The target is seminal plasma protein HSP-1 from the horse, Equus caballus: DLQTTGADHSATVNPDQQLIMTKHSATVTPENKCVFPFNYRGYRYYDCTRTDSFYRWCSLTGTYSGSWKYCAATDYAKCAFPFVYRGQTYDRCTTDGSLFRISWCSVTPNYDHHGAWKYC

The starting antibody Fv, with heavy (HC) and light (LC) chains each numbered sequentially: VH: QVQLVQSGAEVKKPGASVKVSCKASGYTYTRSLINWMRQAPGQGLEWMGWILYEEDIATYADKFQGRVTFTLDTSISTAYMELSRLRSDDTAVYYCARTYTIIPYYEVPKEIWGQGTLVTVSS VL: DVVMTQSPLSLPVTLGQPASISCRSSQSLTYSSTDTSLHWYLQKPGQSPQLLIYLVSNRASGVPDRFSGSGSGTDFTLKISRVEAEDVGVYYCMQGGSRHSTFGQGTKLEIK

Nothing here comes from measurement; every structure and outcome is a computed prediction.

We begin with HC R31K/Y106D plus LC S33N. HC Arg31 packs against target Trp117 and hydrogen-bonds to its backbone, HC Tyr106 grazes Asp112, and LC Ser33 has no stable partner (residues without HC or LC are the target's). The combination is likely beneficial for binding and becomes the parent sequence. HC Lys31 keeps the packing, HC Asp106 makes no lasting contact, and LC Asn33 brushes Asp96. These changes explain little, though new contacts from HC Tyr27 to Arg41, Tyr45 and Thr51 may contribute.

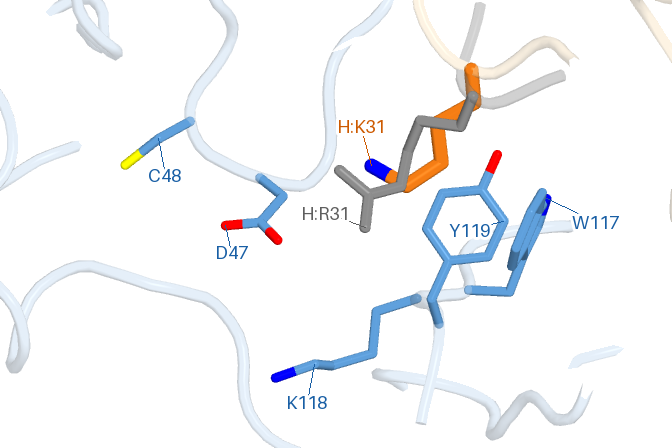
HC R31K near target Trp117 and Lys118, with the old side chain gray, the new one orange and target residues blue. Each close-up shows one of several predicted models, with close polar atoms joined by dashes; a bond that most other predictions lack is treated as absent in the text.

HC I102L/I103V/Y105R alters CDR-H3, where HC Ile102 rests on Trp117, HC Ile103 skims Gly97 and Tyr111, and HC Tyr105 meets Asp112. Predicted affinity climbs, and all three substitutions are carried forward. HC Leu102 adds Phe100, Tyr119 and a backbone hydrogen bond with Leu99. HC Val103 settles against Tyr85, Ser98, Trp104 and Tyr111, while HC Arg105 bonds to the Asp112 backbone. Fuller packing of aliphatic side chains against aromatic rings is a plausible cause.

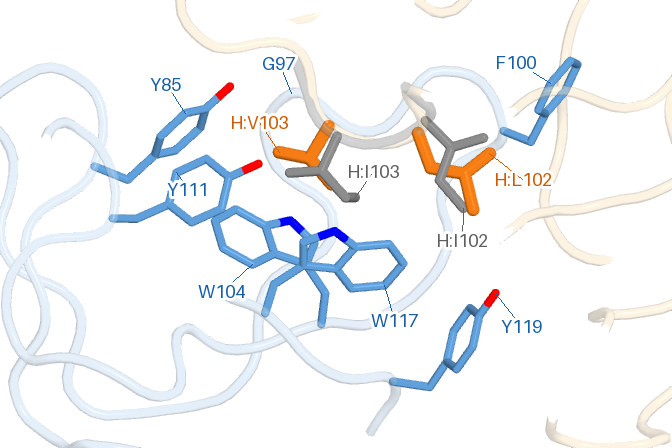
HC I102L/I103V among target Tyr85, Phe100, Trp104, Tyr111 and Trp117.

HC Y53P/V103I/R105Y replaces the unengaged HC Tyr53, HC Val103 in its aromatic patch, and HC Arg105 on Tyr111, Asp112 and Gly115. The variant shows essentially no change in computed affinity, so the parent sequence stays. The HC Pro53 backbone bonds to Arg50, HC Ile103 fits the same patch, and HC Tyr105 keeps the packing without the Asp112 bond. That bond therefore seems dispensable.

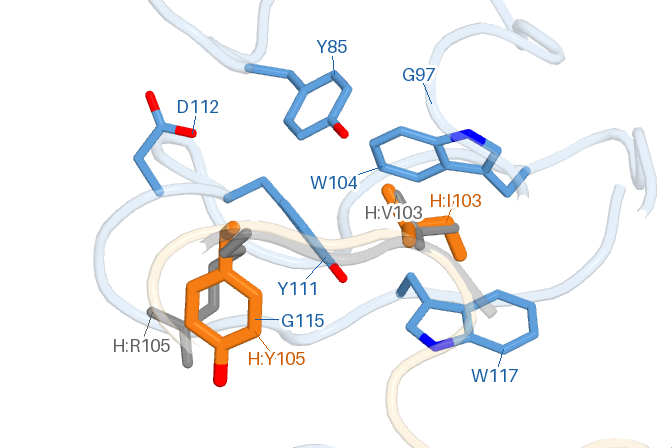
HC V103I/R105Y with target Trp104, Tyr111, Asp112 and Gly115.

Consider HC L102I/V103I with LC G96A. HC Leu102 and HC Val103 lie against the target's aromatic rings, and LC Gly96 lightly touches Leu99, Phe100 and Arg101. Our expectation is that binding is about unchanged, and the substitutions are not kept. HC Ile102 gives up Phe100, LC Ala96 picks it up, and HC Ile103 trades Tyr85 for Trp117. Such similar hydrophobic contacts may balance out.

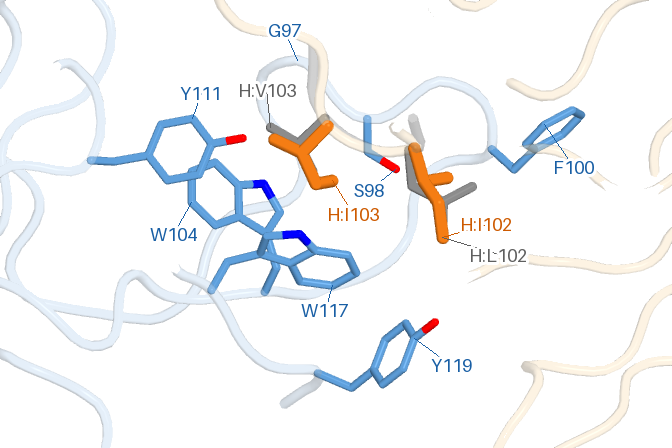
HC L102I/V103I beside target Phe100, Tyr111, Trp117 and Tyr119.

Next is HC T28N/R105Q with LC S37V. HC Thr28 leans on Tyr43, HC Arg105 bonds to Asp112, and LC Ser37 bonds to the Leu99 backbone. Think of this as a predicted downgrade to binding. HC Asn28 bonds to Asp52 and HC Gln105 still engages Asp112, but LC Val37 has no hydroxyl to offer Leu99. That loss, or the bonds lost between CDR-H2 and Thr49 and Arg50, could be responsible.

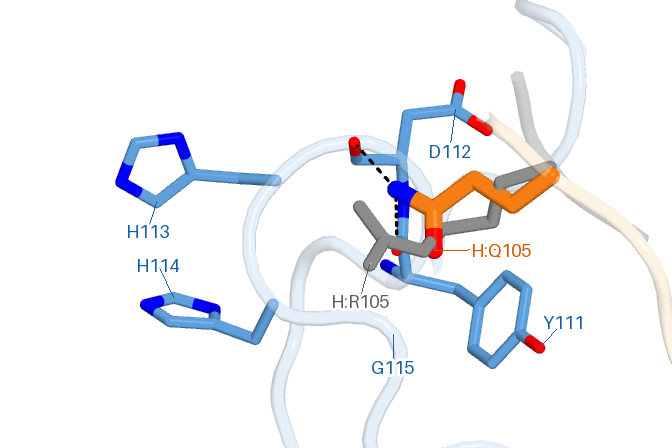
HC R105Q against the target stretch from Tyr111 to Gly115.

HC T28S with LC S37M/H39F replaces HC Thr28, on Tyr43, along with LC Ser37 and LC His39, both hydrogen-bonded to the Leu99 backbone. The predicted verdict is an impaired binder. HC Ser28 engages Thr4 and Thr51, while LC Met37 and LC Phe39 provide only packing. Leaving the target loop's backbone without these polar partners is a likely cost.

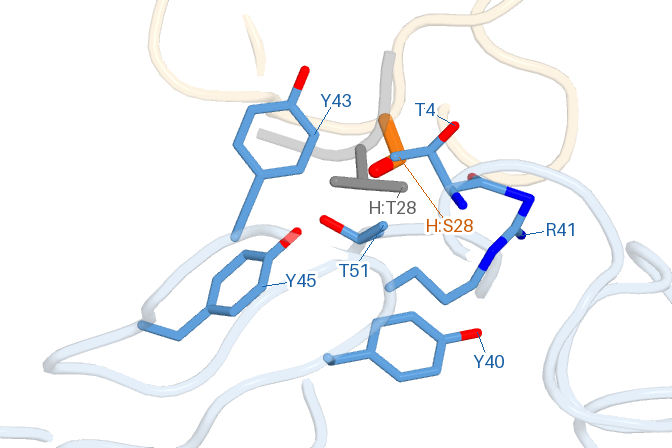
HC T28S near target Thr4, Tyr43 and Thr51.

Now take HC E54D/V103T/R105Y. HC Glu54 hydrogen-bonds to Thr49, Arg50 and Arg56, HC Val103 occupies the aromatic patch, and HC Arg105 lies along Asp112. Relative to the parent sequence, this is likely detrimental to binding. HC Asp54 retains only its backbone bond to Arg56, HC Thr103 scarcely reaches Tyr111, and HC Tyr105 disengages. Aspartate may be too short for its site and threonine too polar, though their effects cannot be separated.

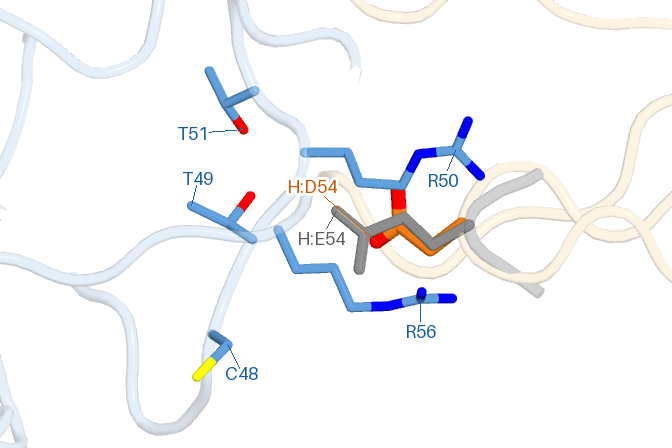
HC E54D with target Thr49, Arg50 and Arg56.

In HC Y53P/L102I with LC Y31G, the outgoing residues are the unengaged HC Tyr53, HC Leu102 on Phe100, Trp117 and Tyr119, and LC Tyr31 on Arg101. Modelled affinity falls. The antibody shifts on the target, HC Ile102 moves toward Tyr85 and Trp104, and HC Pro53 and LC Gly31 make only glancing contacts. Both HC substitutions appear in neutral variants, so suspicion falls on removing the ring beside Arg101.

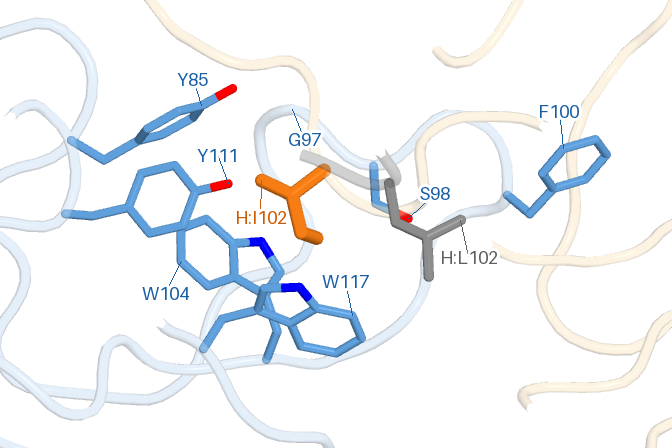
HC L102I among target Tyr85, Phe100, Trp104 and Trp117.

HC K31Y/V103I with LC H39V changes HC Lys31 on Trp117, HC Val103 in the aromatic patch, and LC His39 on Leu99. The calculation gives no appreciable change in affinity, and the parent sequence stands. HC Tyr31 spans Trp117, Lys118 and Tyr119, HC Ile103 adds Trp117, and LC Val39 loses touch with the target. Either the histidine is dispensable or the HC contacts compensate.

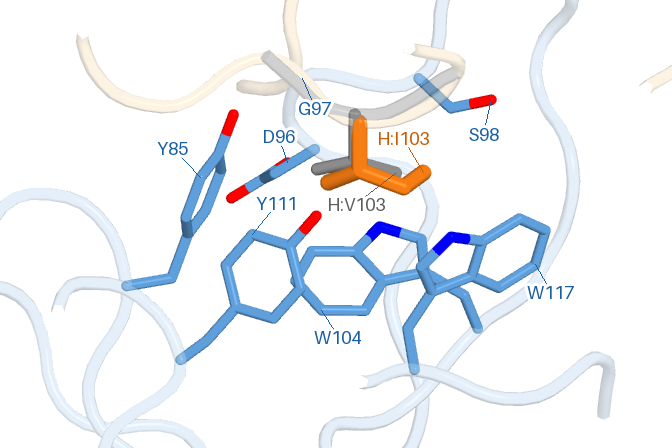
HC V103I with target Tyr85, Trp104, Tyr111 and Trp117.

HC E54N/V103Y with LC H39W acts where HC Glu54 holds Thr49 and Arg50, HC Val103 meets Trp104 and Tyr111, and LC His39 meets Leu99. We expect this to weaken binding greatly. The binding orientation changes: HC Tyr103 moves to Trp117 and Tyr119, LC Trp39 packs without a hydrogen bond, and HC Asn54 loses the bonds to Thr49 and Arg50. The larger rings probably do not fit the original arrangement.

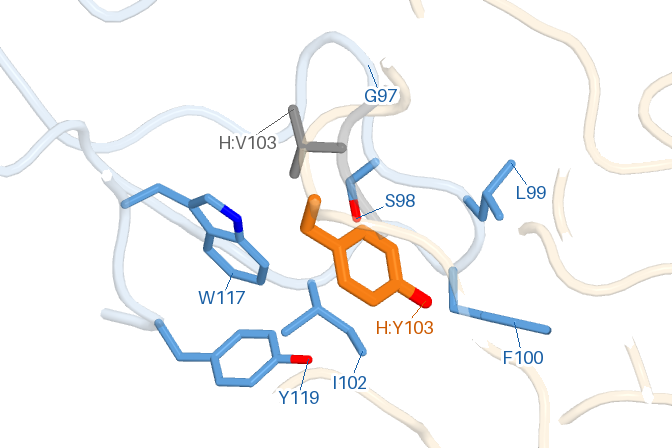
HC V103Y near target Ser98, Leu99, Trp117 and Tyr119.

HC T28Y/S32W/N35I lies in CDR-H1. HC Thr28 contacts Tyr43, the HC Ser32 backbone bonds to Tyr119, and HC Asn35 brushes Phe100. Think of it as neutral for predicted binding; it is not adopted. Both new rings make only faint contact, and HC Ile35 packs against Phe100 as HC Thr99 lets go of it. Added bulk seems to buy little unless it finds a surface to cover.

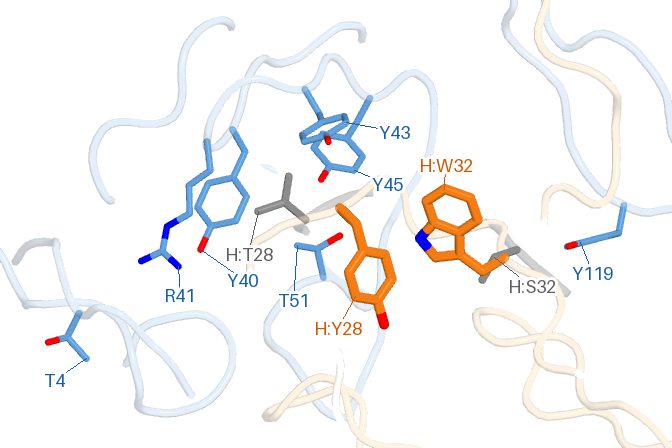
HC T28Y/S32W with target Tyr43, Tyr45, Thr51 and Tyr119.

HC K31R/E54D/L102F replaces HC Lys31 on Trp117, HC Glu54 on Thr49 and Arg50, and HC Leu102 among Phe100, Trp117 and Tyr119. The computed verdict is a severely impaired binder. HC Arg31 preserves the lysine's contacts, but HC Asp54 abandons Thr49 and Arg50 for Tyr119. HC Phe102 loses Trp117, and neighbouring HC Val103 comes away from Ser98 and Tyr111, suggesting that the ring displaces CDR-H3.

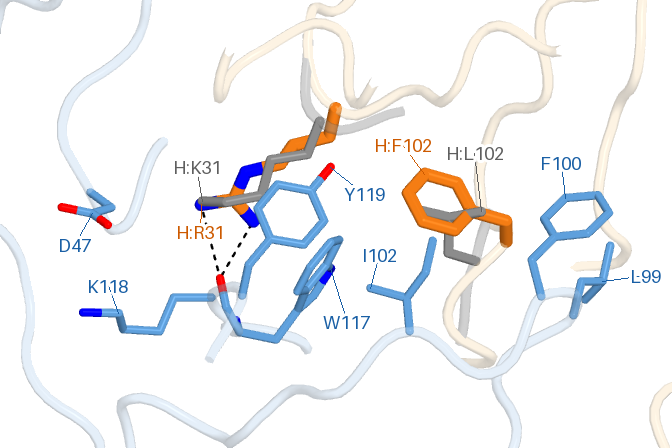
HC K31R/L102F beside target Leu99, Phe100, Trp117 and Tyr119.

Turn to HC Y29F/S32Y/E54D. HC Tyr29 rests on Tyr43 and Tyr45, HC Ser32 bonds to Tyr119, and HC Glu54 holds Thr49 and Arg50. The variant is likely detrimental to binding. HC Phe29 contacts Tyr45 and Thr51, HC Tyr32 only grazes Tyr119, and HC Asp54 keeps just the Arg56 bond. This again suggests that glutamate's reach matters, since aspartate carries the same charge.

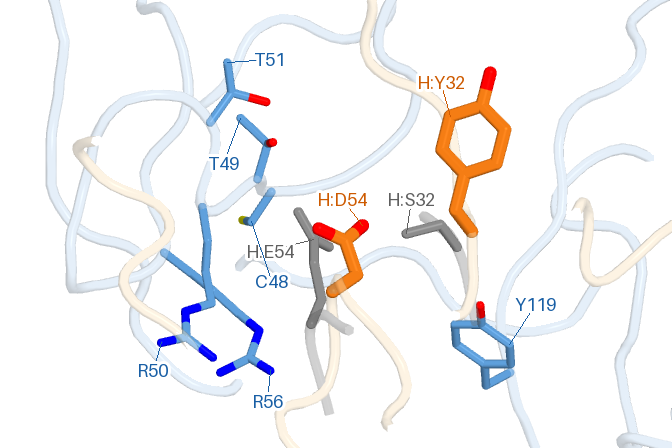
HC S32Y/E54D near target Thr49, Arg50, Arg56 and Tyr119.

HC L102I/V103I/V108E changes HC Leu102 and HC Val103, both against aromatic rings, and HC Val108, which has no stable partner. Predicted affinity rises, making this the parent sequence. HC Ile102 rests on Trp117, HC Ile103 makes only light contacts, and HC Glu108 remains unengaged, so the contacts do not explain the gain. The same isoleucines are neutral alongside LC G96A, which hints at an indirect effect of HC Glu108.

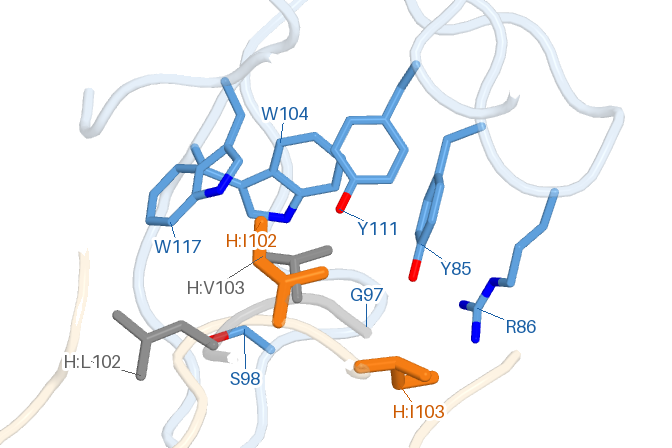
HC L102I/V103I with target Tyr85, Gly97, Tyr111 and Trp117.

In LC S32N/G97D/S98E, LC Ser32 starts without a partner, LC Gly97 skims Phe100 and Arg101, and LC Ser98 lies against Arg101. The variant yields no real change in modelled affinity and is set aside. LC Asn32 bonds to Thr95 and Asp96, LC Asp97 forms a salt bridge with Arg101, and LC Glu98 bonds to Phe100 and Tyr119. These polar contacts may only repay the cost of shedding water.

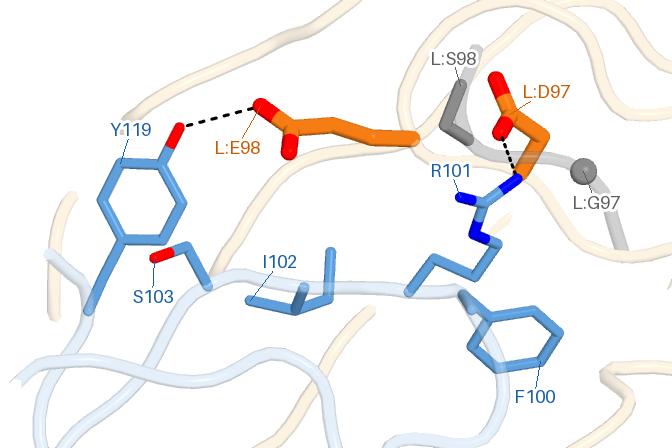
LC G97D/S98E beside target Phe100, Arg101 and Tyr119.

HC L52D/E55R/I102N replaces HC Leu52 on Tyr119, HC Glu55 in a salt bridge with Arg56, and HC Ile102 on Trp117. Our prediction is much weaker binding. HC Asp52 bonds to Tyr119 and HC Asn102 to Ser98 and Leu99, but HC Arg55 forfeits the salt bridge and HC Glu54 loses its bonds to Thr49 and Arg50. Positive charge near the target's arginines and polar groups at hydrophobic sites are both plausible penalties.

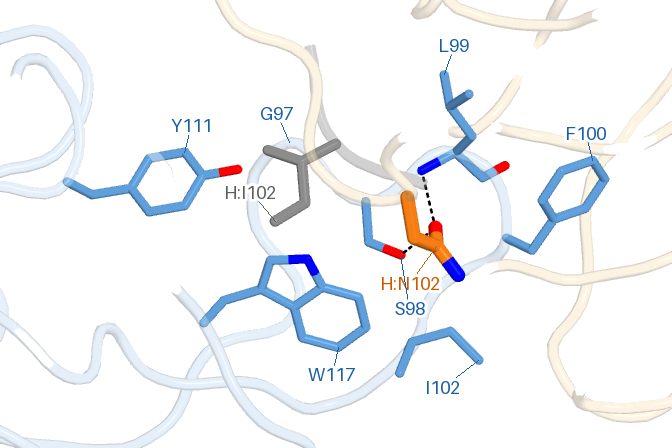
HC I102N among target Ser98, Leu99, Ile102 and Trp117.

Take HC K31V/T101V with LC G96I. HC Lys31 holds Trp117, while HC Thr101 and LC Gly96 lightly touch the Leu99 loop. Think of this as a large predicted downgrade. HC Val31 detaches, HC Val101 meets target Ile102 and Trp117, and LC Ile96 meets Phe100 and Arg101. Elsewhere, HC Asp56 loses its salt bridge with Arg50. The new packing may come at the expense of more useful contacts.

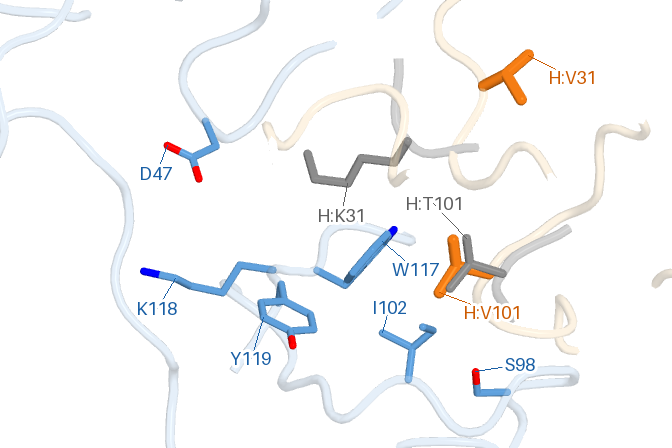
HC K31V/T101V with target Ser98, Ile102 and Trp117.

HC E54W with LC Y31Q/D35Y replaces HC Glu54 on Thr49 and Arg50, LC Tyr31 on Arg101, and LC Asp35 in a salt bridge with Arg86. The predicted verdict, with some doubt, is an impaired binder. HC Trp54 turns to Trp117, LC Gln31 hardly reaches Arg101, and LC Tyr35 lies against Tyr85, Arg86, Asp96 and Gly97. Ring packing may not make up for the lost polar interactions.

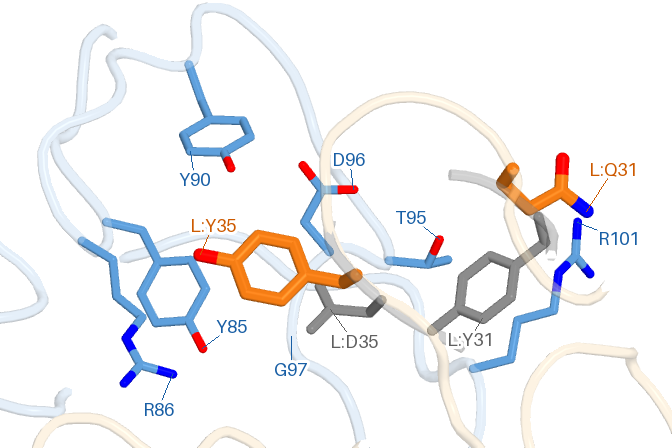
LC Y31Q/D35Y near target Tyr85, Arg86, Asp96 and Arg101.

The best design overall is the parent sequence established by HC L102I/V103I/V108E, and it is predicted to bind far better than the start, with a confidently modelled interface. Because both isoleucines are restored, its net substitutions are HC R31K/Y105R/Y106D/V108E and LC S33N.

Its sequence is: VH: QVQLVQSGAEVKKPGASVKVSCKASGYTYTKSLINWMRQAPGQGLEWMGWILYEEDIATYADKFQGRVTFTLDTSISTAYMELSRLRSDDTAVYYCARTYTIIPRDEEPKEIWGQGTLVTVSS VL: DVVMTQSPLSLPVTLGQPASISCRSSQSLTYSNTDTSLHWYLQKPGQSPQLLIYLVSNRASGVPDRFSGSGSGTDFTLKISRVEAEDVGVYYCMQGGSRHSTFGQGTKLEIK

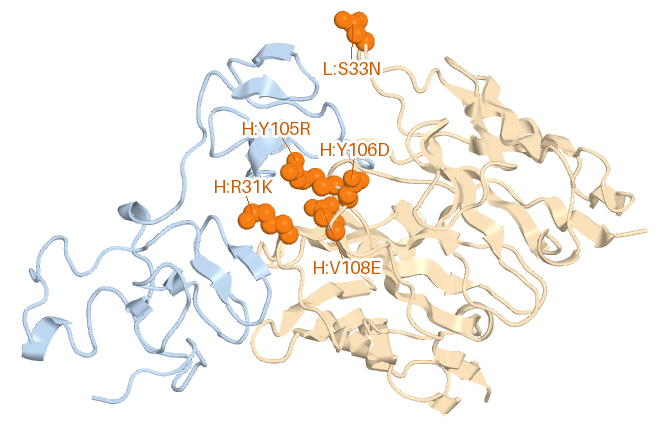
The final complex, with the target pale blue, the binder pale orange and side chains that differ from the start as orange spheres.

What, then, does this target want? The predictions favor an acidic CDR-H2 facing Arg50 and Arg56, with HC Glu55 and HC Asp56 forming salt bridges and HC Glu54 reaching Thr49 and the Arg50 backbone. Every variant that replaces HC Glu54 fares worse or probably worse, although none changes it alone. Near Trp117 and Tyr111, they favor leucine or isoleucine at HC 102 and valine or isoleucine at HC 103, with a side chain at HC 31 long enough to lie on Trp117. HC Arg105, HC Asp106 and HC Glu108 accompany predicted gains, but their individual roles are unresolved.

The target loop from Leu99 to Ile102 is enclosed by hydrophobic side chains, including HC Leu33, HC Trp50, LC Leu55 and LC Met94. Around it, the predictions favor keeping a small hydrogen-bonding residue at LC 37, the LC Tyr31 ring against Arg101, and probably LC Asp35 opposite Arg86. They argue against aromatic or polar residues at HC 102 and HC 103, positive charge at HC 55, and extra bulk at LC 39 or LC 96, even where such substitutions create new contacts.